Student: What surface does this nanobody cover on its target, a DUF2267 domain-containing protein from Planctomycetota?
Target sequence: MTTVHHIDALDTTVQTTHQWLTDICHRMGWTDQHQAYHALRAVLHVLRDRLPVNEAAALGAQLPLLIRGIYYEGWHPAGKPLKFRTKGELLAHLAPEFRNDPSVDLEKVSQAVFDVVATHVSAGEVDSVIRCMPPAIRDLWA
Starting nanobody: QVQLQESGGGLVQAGGSLRLSCAASGSIPDDAVPGWYRQAPGKQREFVAISYGEAAFYAGSVKGRFTISRDNAKNTVYLQMNSLEPEDTAVYYCNVIQDGDSYWGQGTQVTVSA

This is the structural model for those sequences.
């Protein structure tokens, strides 16, 4: 008889990550979880890089364990926040990540990921993130 | 540092075409993200088209009518605008994202009369 040692936090964070990916798929009309994973990673990275470093850390503290790891992957805080002020510029930062799938609606995917984030972090943290954004970008959080 | 200058705007009848040009002061690297944006009076500046490598992304309102392209030999980004409608009237801006920085042109006016 083989006994498997389970670490509940690891099982939980994997399950939570799948729940977020499923929610993104639902909002986008997608069936491919790989597509949702790529979208989650890409949008979280642009969000992280647009926030002042202390605010990026505050948001990170409220993310589930594995998603926090995805969020911090490859982060280089020197030179952050990025300075773009328009919605279109935010979408331009996403375009390289979707170069092999140009049919993706960049605005819709950004909104879907932001909506999922807003569902899972405190209302106070969502308000803080929005206040760090220029008015032109805040529409993505609606 | 990239400096951008738009040209090709003007007055055109509905259903007509225009081609906008955005001349860059130096070469546009392959990893840069050029794009076109527009701002109508009293409205927010909105995304029109974005180019990266061979991929192009369009706002839903212009898809099928507008085409973004680039000519690396001339350091120029283009926006071909067909089947123009009065709702396309705006100042059109060229933008390039490069190394995390955003560079804007001064804009060119496009006016589409009924």

Tutor: Mainly a helix and the loop after it. The target's G88, L91, A92, A95, P96, F98 and L106 form a largely nonpolar patch, with E89, H93 and R99 alongside. All structures and outcomes here are computed predictions, not assay results. Numbering runs sequentially along each chain, without an antibody scheme.

Student: The first round swaps V33->Y in the binder's CDR1. What happens?

Tutor: Predicted binding is greatly reduced. V33 rests against the target's A92 and P96, and with tyrosine no reliable complex emerges. The ring probably lacks room so near the helix.

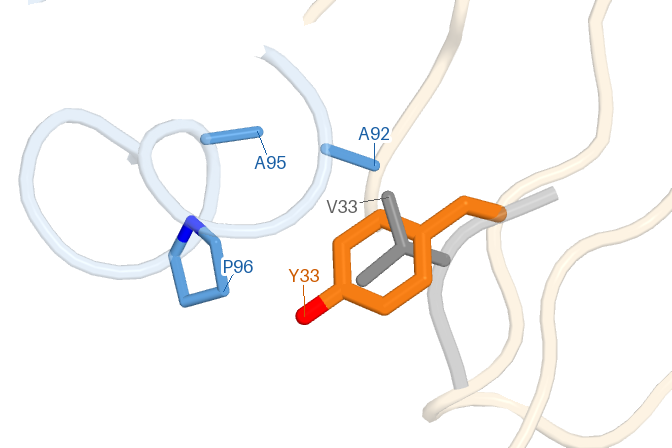
V33->Y near target A92, A95 and P96, with the old side chain gray, the new orange and the target's residues blue. Each close-up shows one of several predicted models, with close polar atoms joined by dashes; the description keeps to bonds found in a majority of the models.

Student: And I97->V, in CDR3?

Tutor: Predicted binding is essentially unchanged, so the baseline, the best design so far, stays. Isoleucine touches target E89 and H93, while the shorter valine touches A92, apparently an even trade.

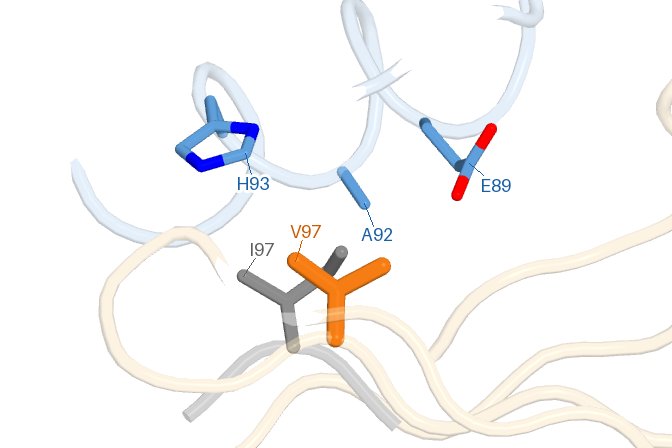
I97->V with target E89, A92 and H93.

Student: What about I97->V together with S102->M, also in CDR3?

Tutor: The calculation strongly disfavors the pair and gives no dependable arrangement. Since valine alone is neutral, suspicion falls on methionine, which cannot replace the hydrogen bond from the binder's S102 to target E89.

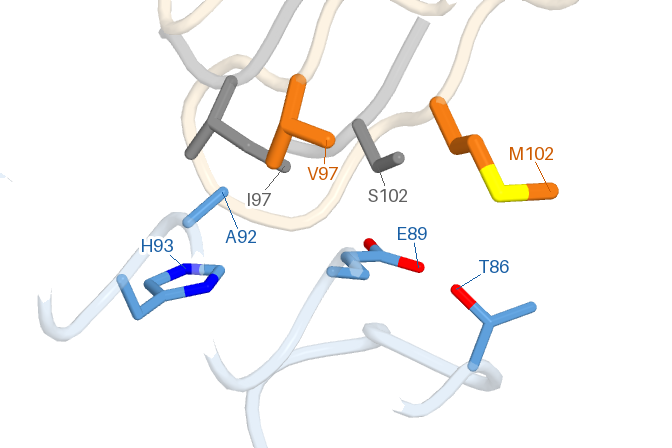
I97->V and S102->M with target T86, E89, A92 and H93.

Student: Suppose F57->G in CDR2 comes with I97->F.

Tutor: That design is far less likely to bind, by the model, and its placement is uncertain. Glycine removes a ring that lies against target A95, F98, P102 and L106, while phenylalanine may crowd the helix near E89 and H93. Either could be responsible.

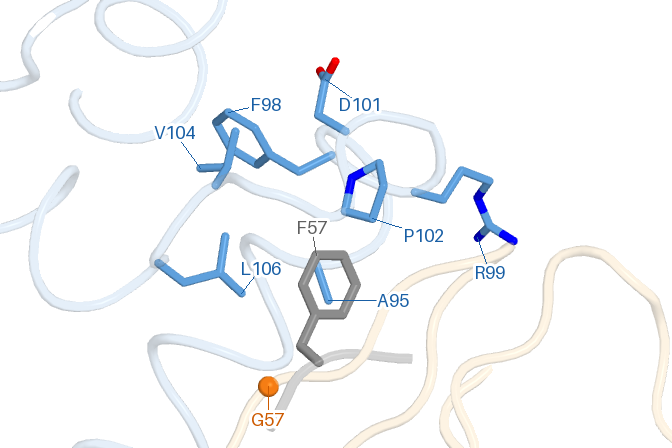
F57->G with target A95, F98, R99, D101, P102, V104 and L106.

Student: How does F57->Y fare?

Tutor: The modelled interface deteriorates. Of the ring's partners, only target L106 remains. Despite some new packing elsewhere, the hydrogen bonds from binder Y37 to the target's G88 backbone and from S102 to E89 disappear. Perhaps the added hydroxyl fits poorly here and displaces the binder.

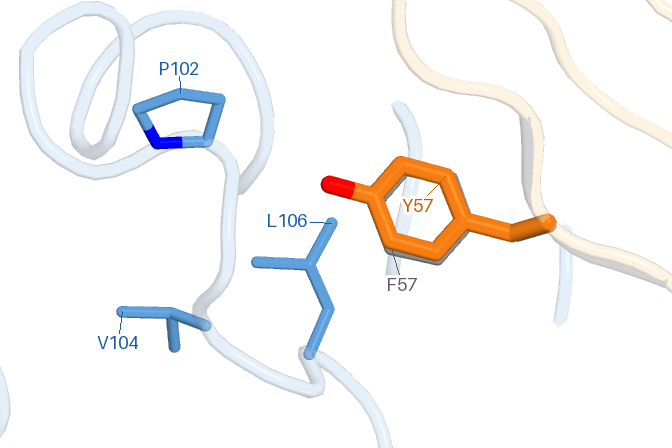
F57->Y with target P102, V104 and L106, the old binder laid onto the new pose.

Student: What of Y52->D with A55->Y, both in CDR2?

Tutor: Together they are predicted to be highly deleterious, leaving no trustworthy complex. Both original residues touch target R99, and Y52 also covers P96. Aspartate might pair with arginine but gives up the aromatic surface, and tyrosine may be too bulky at 55. Their effects cannot be separated.

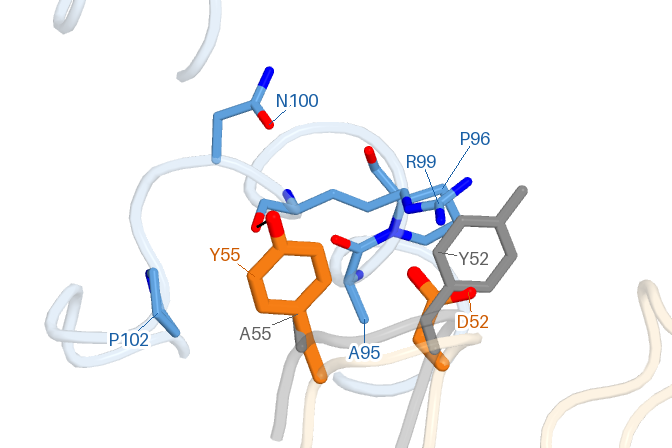
Y52->D and A55->Y with target A95, P96, R99, N100 and P102.

Student: And I50->M, in the same loop?

Tutor: Predicted binding is reduced. Methionine keeps target L91 and A92, and binder I97 gains A92. However, I97 loses H93, V33 loses P96, and W104 loses its hydrogen bond to E89. The flexible chain may support the surrounding fit less well.

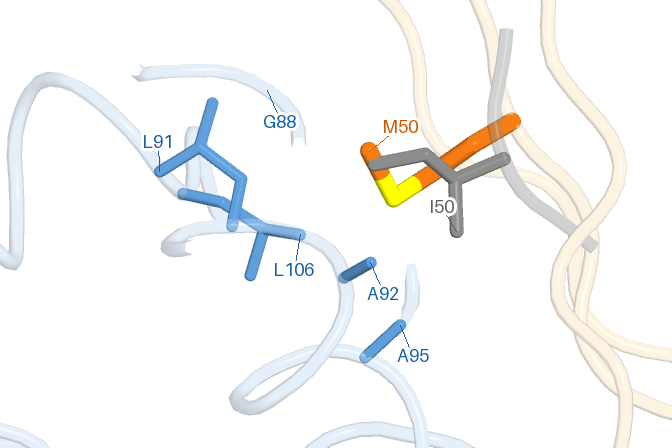
I50->M with target G88, L91, A92, A95 and L106.

Student: What does I97->L do?

Tutor: It is favored by the calculation and joins the baseline. Leucine trades target E89 for A92 while keeping H93. Branching farther from the backbone seems to let it span A92 and H93, which neither isoleucine nor valine does in the starting design.

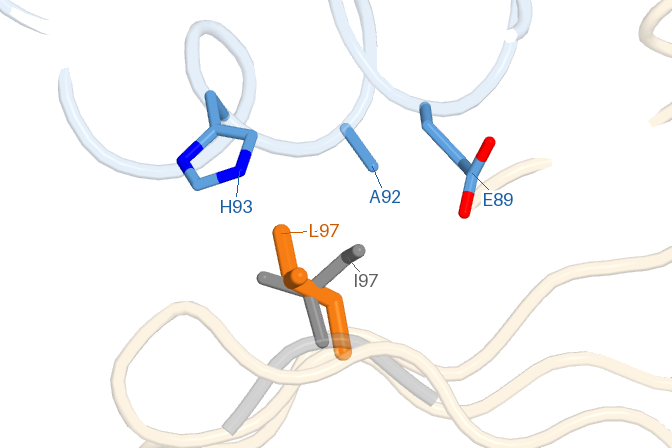
I97->L with target E89, A92 and H93.

Student: Then S102->E in the binder?

Tutor: Predicted binding is sharply reduced, with no credible docking. Serine's hydrogen bond to target E89 gives way to a negative charge beside another negative charge, so repulsion is a likely contributor.

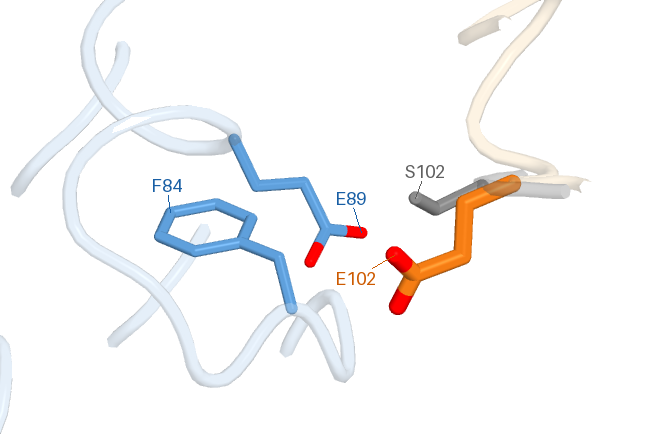
S102->E with target F84 and E89.

Student: How about I50->F?

Tutor: The modelled interface improves, and F50 is carried forward with L97. The ring keeps target L91 and A92 and extends to A95 and L106, plausibly filling the nonpolar patch better. Binder Y37 adds a hydrogen bond to the E89 backbone, F47 gains G88 and Y52 gains A95, though V33 loses A92 and P96.

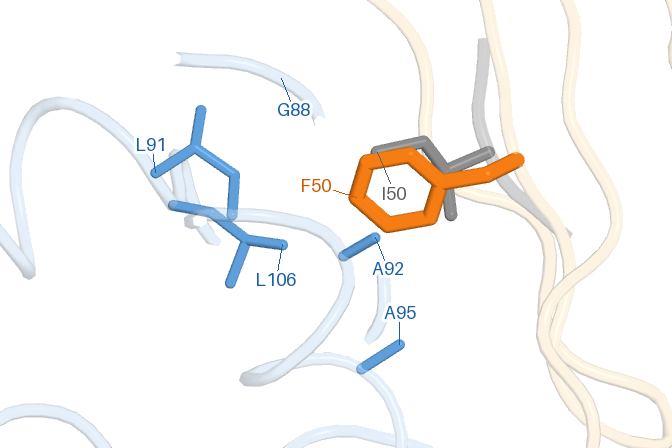
I50->F with target G88, L91, A92, A95 and L106.

Student: What comes of F57->I with G100->F in CDR3?

Tutor: The pair is heavily disfavored by the calculation. Isoleucine makes no lasting contact where the ring sat. Binder G100 only grazes target L82 and H93, and phenylalanine only grazes D49 and L82. The binder shifts, restoring V33's contacts but costing Y37 its hydrogen bonds to the helix. Neither swap can be blamed alone.

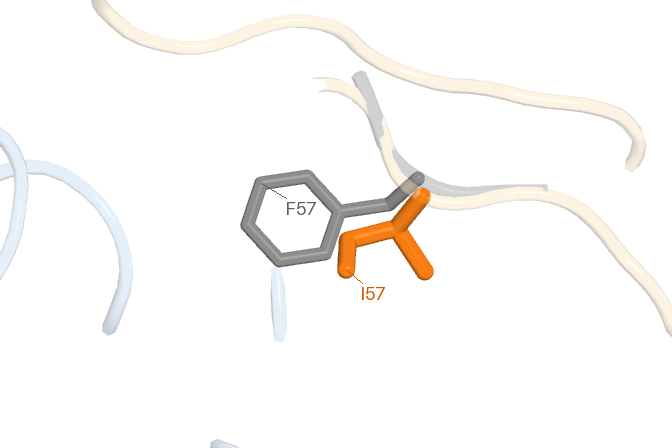
F57->I, the old binder laid onto the new pose, with no target residue near enough to draw.

Student: And the binder's S102->P?

Tutor: By the model, it is much less likely to bind, and no convincing complex forms. Proline has no hydroxyl to offer target E89, and its rigid backbone may also distort CDR3.

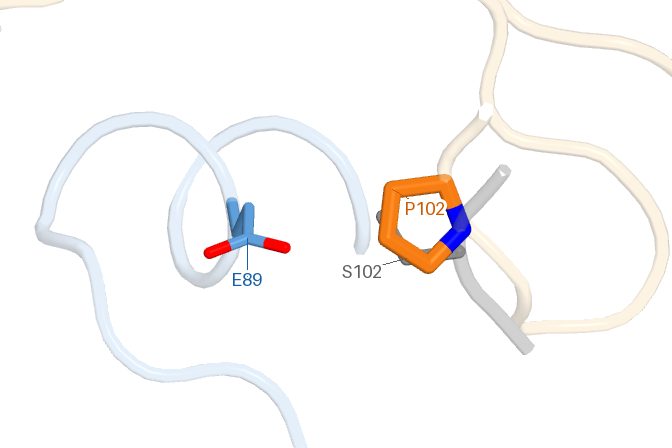
S102->P with target E89.

Student: What happens with N95->R, at the base of CDR3?

Tutor: This is predicted to be severely deleterious. Asparagine just brushes target E89, so a salt bridge might seem possible, but the arginine variant has no reliable placement. The long side chain may not fit between the proteins.

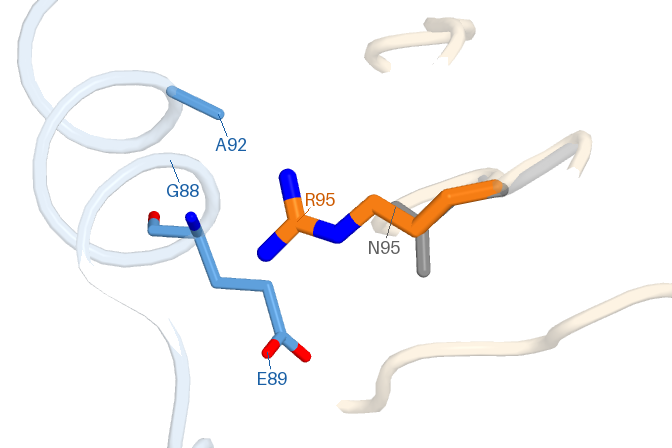
N95->R with target G88, E89 and A92, the variant laid onto the earlier design's pose.

Student: And G100->S in the binder?

Tutor: Predicted binding is reduced. Both residues only skim target L82 and H93, so the contacts do not explain it. The loop may need glycine's backbone freedom.

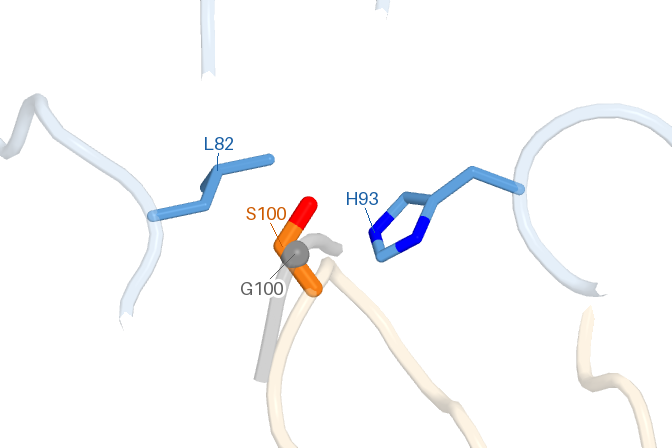
G100->S with target L82 and H93.

Student: What about G53->Q with F57->W, both in CDR2?

Tutor: Predicted binding is improved, and both enter the baseline. Tryptophan keeps target A95, F98, P102 and L106, adds R99, and hydrogen-bonds to the P102 backbone, presumably through its ring NH, a donor placed differently from tyrosine's hydroxyl. Glutamine lightly touches R99, where glycine had no steady contact, and binder V33 gains A95. The contacts point toward tryptophan, but neither swap is tested alone.

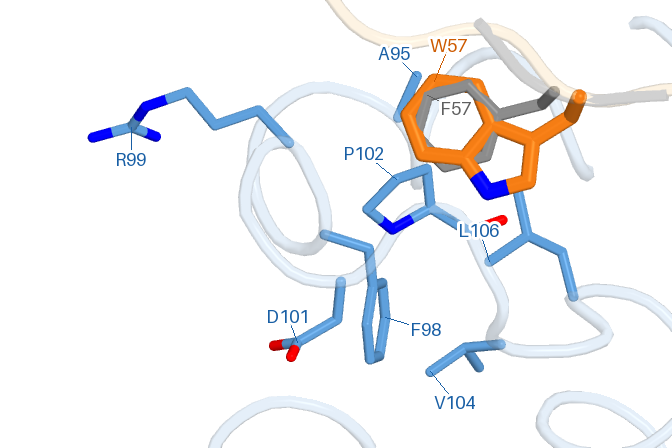
F57->W with target A95, F98, R99, D101, P102, V104 and L106.

Student: And F50->D?

Tutor: The modelled interface deteriorates badly, with no dependable arrangement left. Aspartate removes the ring lying against target L91, A92, A95 and L106, and would probably bury an unpaired charge there.

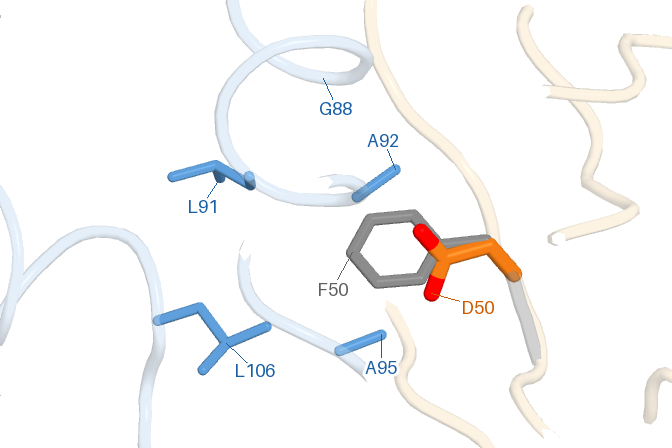
F50->D with target G88, L91, A92, A95 and L106, the variant laid onto the earlier design's pose.

Student: Which design comes out best overall?

Tutor: The one carrying I50->F, G53->Q, F57->W and I97->L. Its predicted binding is greatly improved over the start, and its interface is modelled with confidence.
Final nanobody: QVQLQESGGGLVQAGGSLRLSCAASGSIPDDAVPGWYRQAPGKQREFVAFSYQEAAWYAGSVKGRFTISRDNAKNTVYLQMNSLEPEDTAVYYCNVLQDGDSYWGQGTQVTVSA

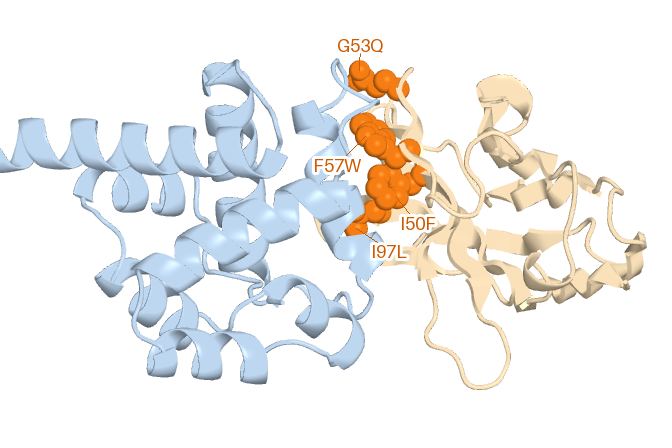
The whole final complex, with the target pale blue, the binder pale orange and side chains that differ from the start as orange spheres.

Student: So what does this target want from a binder?

Tutor: The predictions favor well-fitted rings over its nonpolar patch: phenylalanine at binder position 50 against L91, A92, A95 and L106, and tryptophan at 57, seen alongside Q53, reaching the loop around P102. Leucine at 97 suits A92 and H93, and Y52 covers P96 and R99. At the polar edge, they favor keeping the binder's small S102 donating to E89, with framework Y37 bonding to the backbone of G88 and E89.

They disfavor aspartate or methionine at binder position 50, tyrosine at 57, and replacements at 102 that lose the hydroxyl. Extra bulk is no general remedy either: V33, N95 and G100 all fare better in the model than the larger residues tried in their place.